A binder for this bacterial Rieske domain-containing protein has to reconcile different kinds of chemistry in a small area. The site is made mostly of loops, where aromatic and aliphatic side chains lie among histidines, charged groups and exposed backbone. Covering the nonpolar parts also takes water away from their polar neighbours, which then need new partners.

The target sequence is: MAFARAAKTNEITPGTIREFQVEGKAIALANVGGKFYAINNTCLHRGGPLGQGVMDKNIVTCPWHGWQYDVTTGKISQNPAVGVDCYRVEVRGEDIFVDADSPC

The starting binder, a nanobody (VHH), is: EVQLVESGGGLVQPGRSLTLSCAASGFVSDGSIMGWYRQAPGKQRELVAAIINGRSGYADSVKGRFTISRDNAKNSIYLQMNSLRPEDTALYYCALEQSDDRLPYGPIYTYWGQGTQVTVSS

Here is the predicted structure of the unmutated complex.
Amino acid sequence: MAFARAAKTNEITPGTIREFQVEGKAIALANVGGKFYAINNTCLHRGGPLGQGVMDKNIVTCPWHGWQYDVTTGKISQNPAVGVDCYRVEVRGEDIFVDADSPC
Amino acid sequence: EVQLVESGGGLVQPGRSLTLSCAASGFVSDGSIMGWYRQAPGKQRELVAAIINGRSGYADSVKGRFTISRDNAKNSIYLQMNSLRPEDTALYYCALEQSDDRLPYGPIYTYWGQGTQVTVSS
């Protein structure tokens, strides 16, 4: 329902993704060219941690079996009808806030 | 190694309903995506609906009218198509996408059925 502080902007370097806990949810937070995106951390395939994945532009590759997601939408790249939840993100000063109850 | 068989297509009047079925034989991973695609003559094949681990999604053109479901015990998916329109006329294909869980970054394999025709015409 409400935004919660998830991380500082400097904790996620451009072109990378990291996992954080926000209100009891594991959230993968990506920095794409200075803009931040939040998706659920749990890969739909077998639960692999997307925040430990590898980024190429907007796409994260899950480190377990290589399933790929667009971090801007949460959708699976090869089947964009389905995906993980994406969340609204606001940057307030040096802090990144995520509303883990609202879709992006 | 996996075969997909669709059924349930037919000729119906606009506004009516049909249920499509797809049964998979062979190995189906519980982490696989199954879905429905359709192709009208002269058009590209388009995604209609997909389901993975209880999560489903739909093309905008069918949201609110079509419902996908999956029965893992039967290795089957279904497409309930309500309020059918002439533009839903197409050959409907079942698809399965899965990886070999033993291979890190292994290929994702896609399997297709032969299709079942849905024709919506007065």

Residues are numbered sequentially along each chain, not by an antibody scheme. Every complex here is a model, and every outcome is a prediction rather than a measurement. Each variant makes one swap in the current lead, which at first is the starting design.

At the outset, binder I33, I52 and I108 cover a largely nonpolar patch that includes target L44, W67, I76 and V82. Around it, binder D30 and D101 pair with target R46, and binder R55 with target D85.

Provided the CDR3 swap D101H is present, the binder's hold on the target is predicted to loosen. The aspartate forms a salt bridge with target R46 and hydrogen bonds to H45 and, through backbone, H65. Histidine lacks the negative charge, which plausibly accounts for the loss, although its own contacts cannot be modelled reliably. D101 stays.

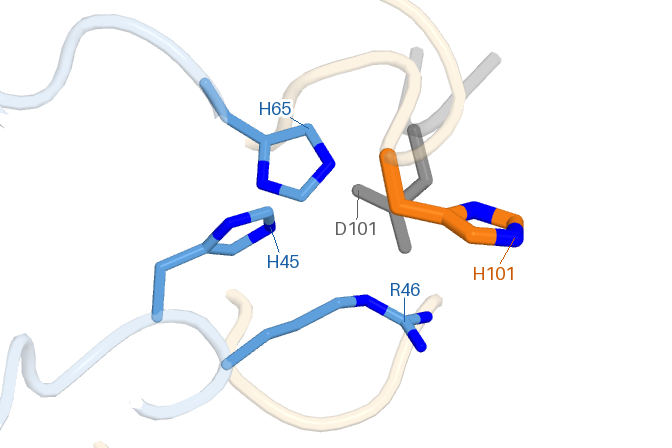
D101H is shown with the old side chain in gray, the new one in orange, and target H45, R46 and H65 in blue. In every panel, a dashed line is a polar contact in that particular model; the text goes by what most predictions agree on, which may be fewer bonds.

Predicted binding after G57L, in CDR2, is sharply reduced. The glycine only grazes target A81 and V82, and the leucine variant has no dependable placement on the target. A glycine with few contacts can still matter, perhaps because it lets the two surfaces approach closely. The swap is dropped.

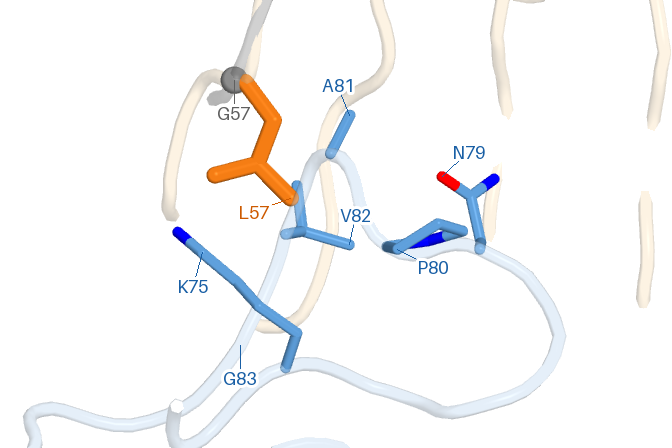
G57L is laid onto the earlier design's pose, near target N79, P80, A81 and V82.

Relative to the current lead, G57A makes the modelled interaction much weaker. Alanine adds only a methyl group beside target A81 and V82, yet the binding geometry again becomes uncertain. Either there is no room for a side chain, or the backbone needs a shape that only glycine adopts easily. G57 is kept.

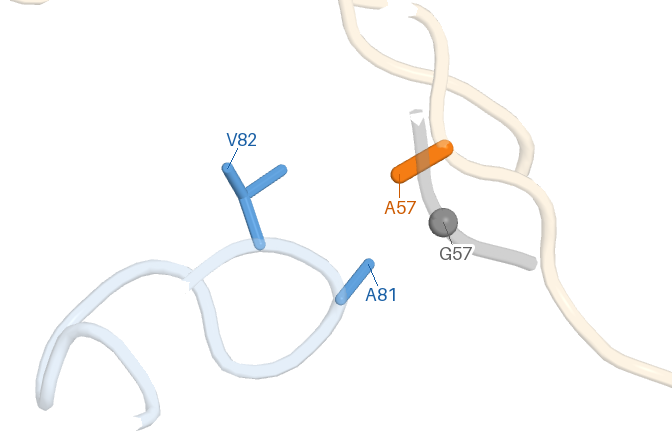
G57A is shown beside target A81 and V82.

The N53I variant, also in CDR2, is expected to bind far more weakly than the current lead. Asparagine hydrogen-bonds to the backbone of target L44, which an isoleucine side chain cannot do. No trustworthy structure emerges, but leaving a backbone group covered and unpaired is a reasonable explanation. N53 remains.

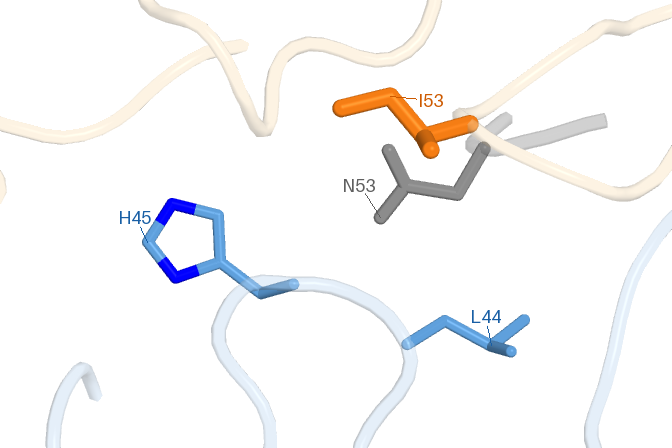
N53I is shown with target L44 and H45.

With Y105F in CDR3, the binder's predicted grip holds about steady. Tyrosine rests against target T61 and P63, and phenylalanine against P63 and G66. The ring keeps its contact with the proline, and the hydroxyl appears dispensable. With no clear gain, the lead retains tyrosine.

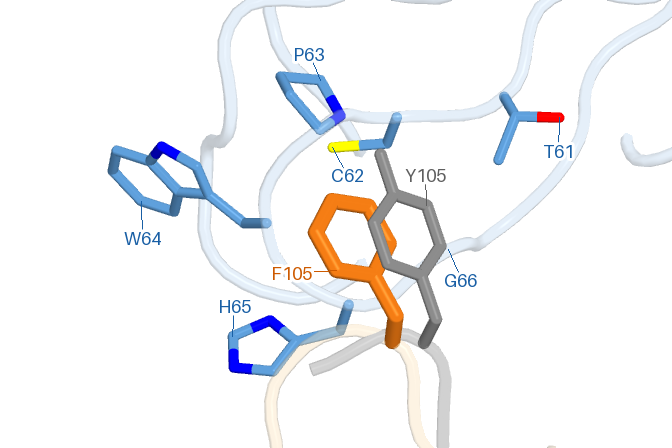
Y105F is shown along target residues T61 to G66.

Computed binding after the CDR1 swap G31Y is reduced. Glycine makes only glancing contact with target H45, and the model cannot settle on a position for the tyrosine variant. A large ring may crowd this loop of the target or distort CDR1. The lead is unchanged.

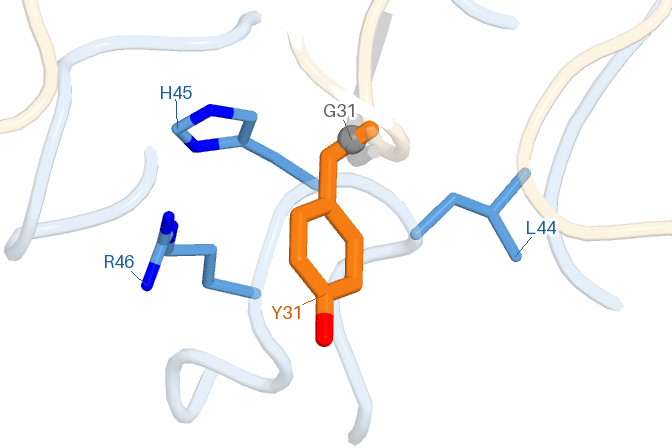
G31Y is shown near target L44, H45 and R46.

Compared with the current lead, G31I makes the predicted interaction weaker. The light touch on target H45 again gives way to an uncertain arrangement. Since aromatic and branched aliphatic side chains both do worse, the position probably favors small size or flexibility, and glycine stays.

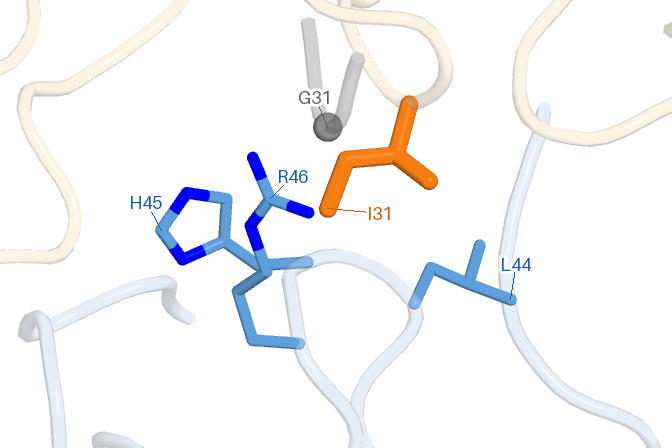
G31I is shown near target L44, H45 and R46.

The E97Q variant, in CDR3, is expected to bind more strongly than the current lead. Glutamate merely brushes target W67, Q78 and N79, whereas glutamine hydrogen-bonds to N79 and the backbone of Q78. Binder I108 also gains contact with target Q78, while binder A50 loses its packing against V82. The amide is nearly the same size as the carboxylate but is neutral and can donate hydrogen bonds, which probably suits this uncharged polar patch. E97Q is carried forward.

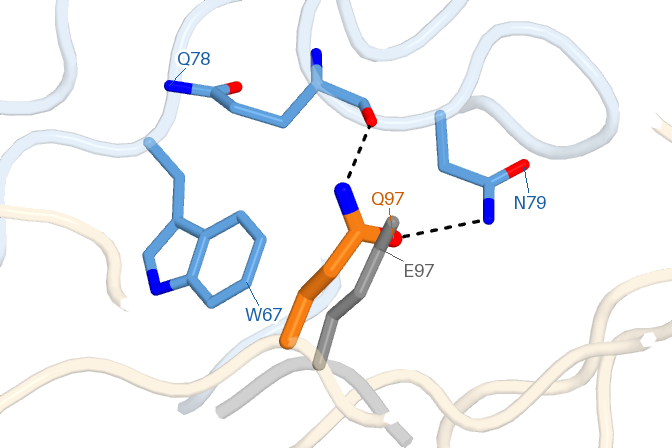
E97Q is shown with target W67, Q78 and N79.

Provided S32G is present in CDR1, the modelled hold on the target stays much the same. Serine has no persistent target contact, and glycine only skims H45 and W67. There seems to be little to lose or gain here, and the lead keeps serine.

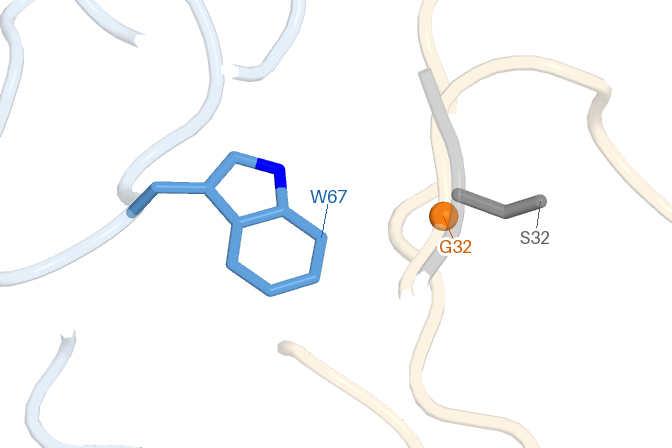
S32G is shown beside target W67.

Predicted binding after Y105W is essentially unchanged. In the current lead, tyrosine lies against target V54, T61 and P63. Tryptophan preserves these contacts and adds a hydrogen bond to the backbone of P63. The contacts do not explain why that bond brings no benefit, and the swap is not adopted.

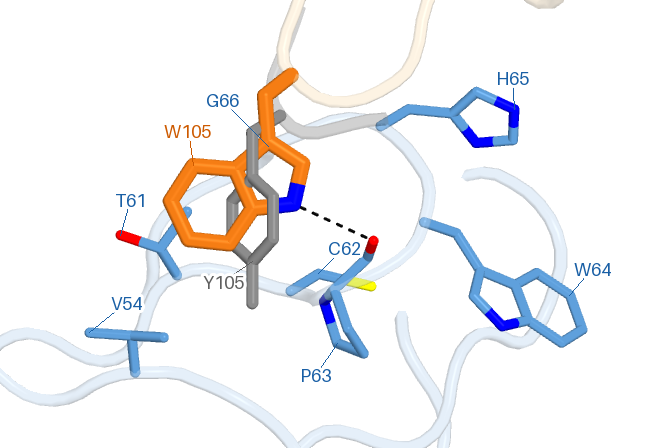
Y105W is shown with target V54 and residues T61 to G66.

Relative to the current lead, G57V makes the computed interaction far weaker. Where glycine just reaches target A81 and V82, valine leaves the complex poorly defined, as leucine and alanine do. The shared result suggests that the trouble lies in having a side chain at all. Glycine is retained.

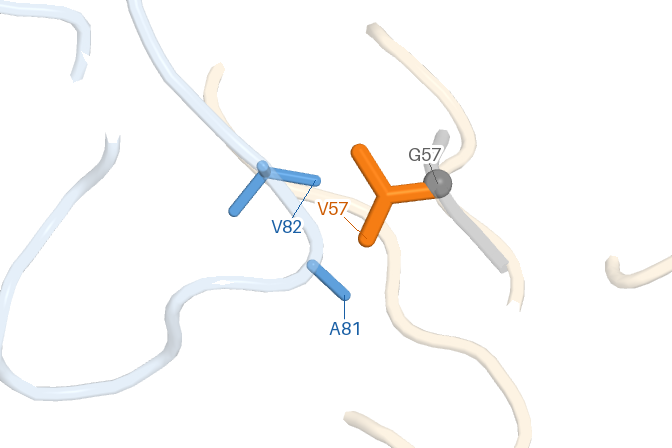
G57V is laid onto the earlier design's pose, beside target A81 and V82.

The S29D variant, in CDR1, is predicted to show stronger binding than the current lead. Serine, which hydrogen-bonds to target R46 in the starting model, by now only grazes H45. Aspartate forms a hydrogen bond with H45 and a salt bridge with R46. A short acidic side chain seems well matched to this neighbouring histidine and arginine, and S29D joins E97Q in the lead.

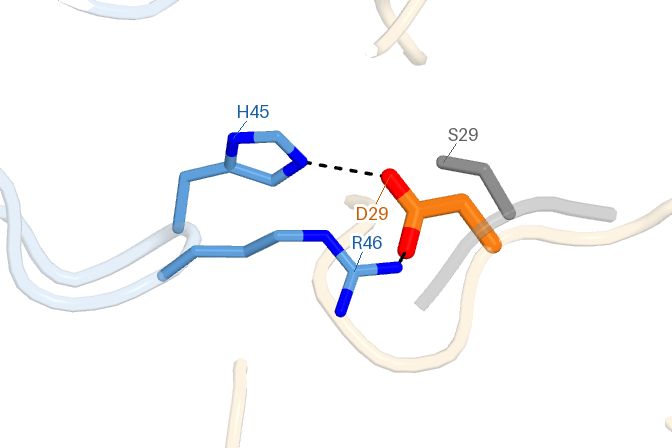
S29D is shown with target H45 and R46.

With S56T in CDR2, the binder's grip is expected to stay about the same. Serine and threonine both make only marginal contact with target V82, so the added methyl group apparently finds nothing useful to cover. S56 stays.

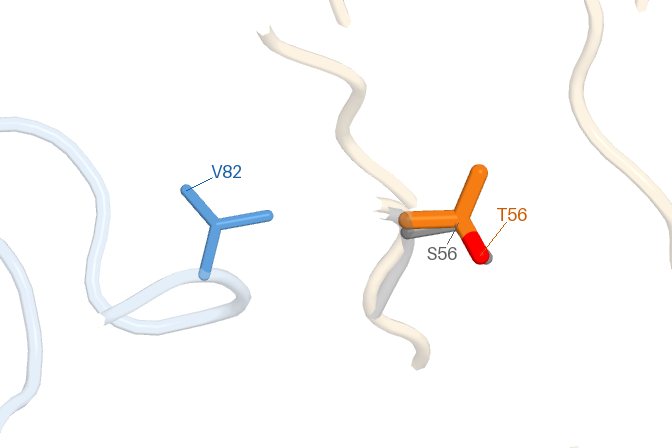
S56T is shown beside target V82.

Modelled binding after Y105F, now made in the updated lead, is again about unchanged. Tyrosine contacts target V54, T61 and P63, while phenylalanine keeps only P63. This suggests that the flanking contacts contribute little. Tyrosine remains.

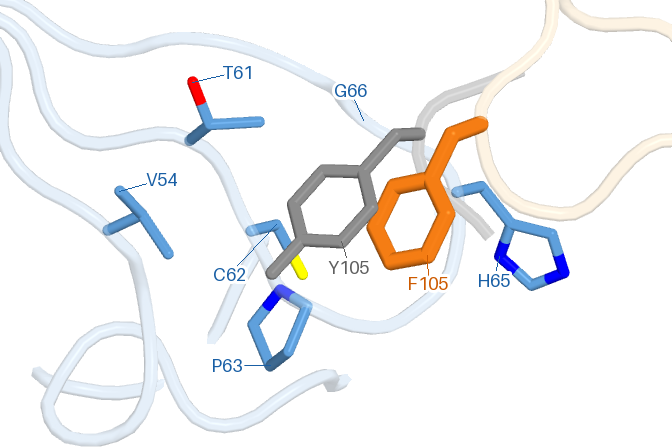
Y105F is shown with target V54, T61, P63, H65 and G66.

Against the current lead, I52Y in CDR2 makes the predicted interaction much weaker. Isoleucine fits against target L44 and V82, an aliphatic match on both sides. The tyrosine variant cannot be placed with any certainty, possibly because its long, rigid ring and polar tip do not fit the same space. I52 is kept.

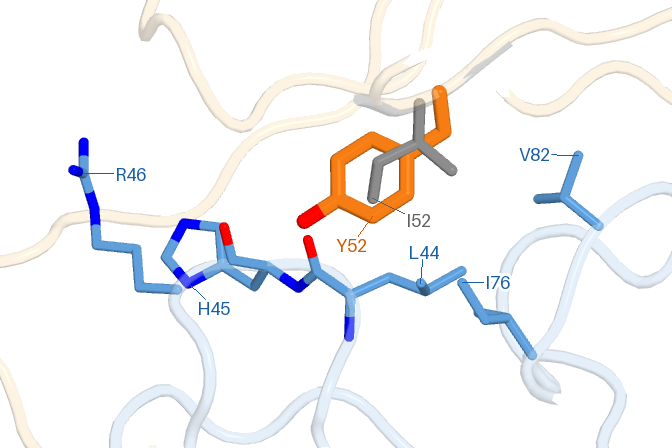
I52Y is shown among target L44, H45, R46, I76 and V82.

The N53V variant is expected to show weaker binding than the current lead. Asparagine here hydrogen-bonds to the backbone of target L44 and H45, whereas valine scarcely meets L44. A salt bridge gained between binder D30 and target R46 does not make up the difference. Together with N53I, this points to a need for a polar group facing the backbone, and asparagine stays.

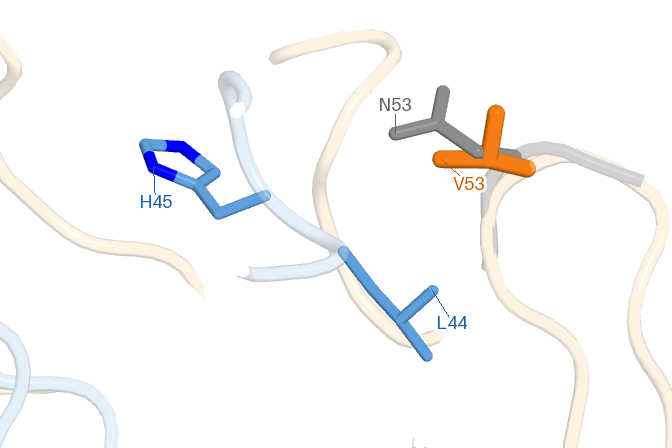
N53V is shown with target L44 and H45.

Provided S99N is present in CDR3, the binder's hold is predicted to tighten. Serine hydrogen-bonds to target W67; asparagine does so too and also reaches the backbone of H65. Elsewhere, binder I52 gains packing against W67, and binder Y105 leaves target V54 while gaining H65 and G66. The longer amide probably bridges partners that the hydroxyl cannot span, though the altered packing may also help. S99N enters the lead.

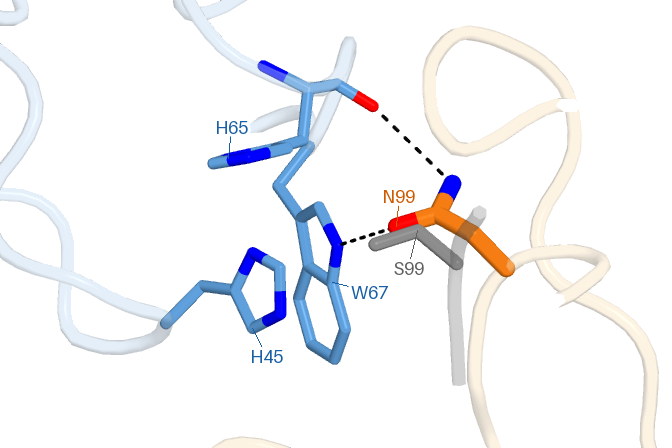
S99N is shown with target H45, H65 and W67.

Computed binding after Y105R is about the same. Arginine exchanges the ring's packing against target P63, H65 and G66 for a hydrogen bond to the P63 backbone. Binder Y37 gains a hydrogen bond to target N79, and binder I52 loses contact with W67. These changes may roughly cancel, and the lead keeps Y105.

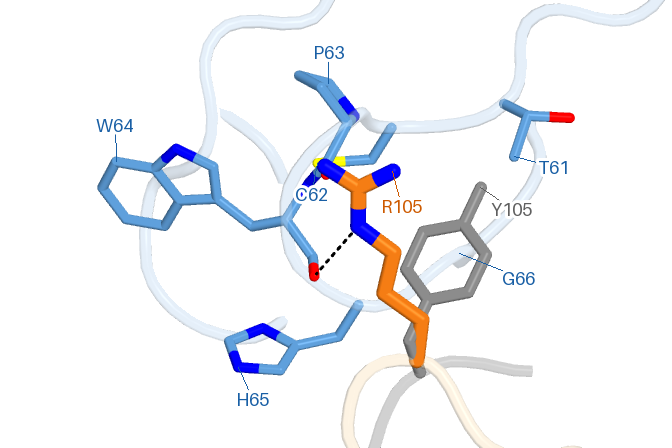
Y105R is shown along target residues T61 to G66.

Relative to the current lead, D29E makes the modelled interaction weaker. Glutamate still hydrogen-bonds to target H45 and also lies against it, but the salt bridge to R46 is gone. Binder L47 gains contact with target P80, while binder I52 loses W67. Because the charge is the same, the likely cause is an extra methylene that puts the carboxylate out of position. D29 is retained.

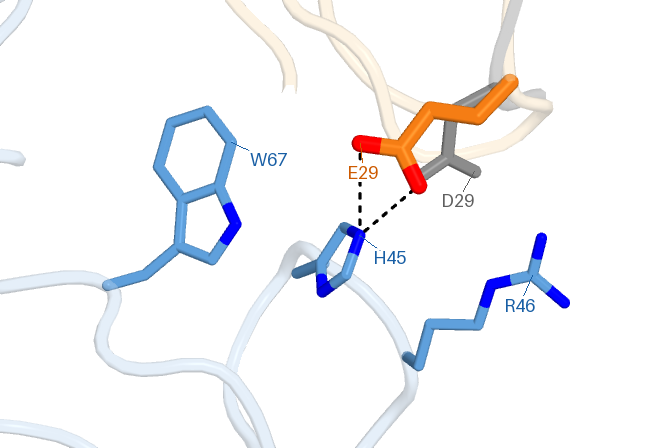
D29E is shown with target H45, R46 and W67.

The best design overall carries S29D, E97Q and S99N. It is predicted to bind far better than the starting nanobody, and its interface is modelled with confidence.

Its sequence is: EVQLVESGGGLVQPGRSLTLSCAASGFVDDGSIMGWYRQAPGKQRELVAAIINGRSGYADSVKGRFTISRDNAKNSIYLQMNSLRPEDTALYYCALQQNDDRLPYGPIYTYWGQGTQVTVSS

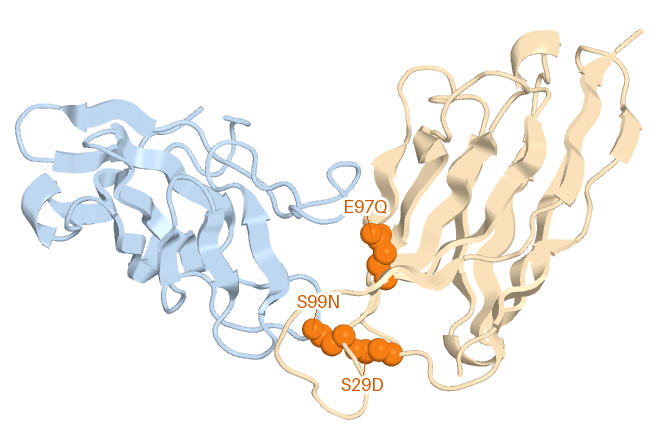
The whole final complex is shown with the target in pale blue, the binder in pale orange, and the side chains from S29D, E97Q and S99N as orange spheres.

For this target, the predictions favor a nonpolar centre bordered by polar side chains of the right length. Binder I33, I52 and I108 share target W67 and extend over L44, I76 and V82, while framework L47 covers A81. Of these binder positions only 52 is tested, and it prefers isoleucine to tyrosine. Amides at binder positions 53, 97 and 99 satisfy the target backbone at L44 and H45, at Q78, and at H65, respectively, with Q97 also engaging target N79 and N99 engaging W67. Aspartate at binder position 29 suits target H45 and R46, and the untested binder R55 pairs with target D85. Position 105 stays close to target P63 but accepts tyrosine, phenylalanine, tryptophan or arginine about equally.

The predictions disfavor even a small side chain at binder position 57, bulk at 31, branched nonpolar residues at 53, and the longer acid at 29. They also favor aspartate over histidine at 101, although that comparison comes from the starting design and D101 is not among the main contacts of the final model.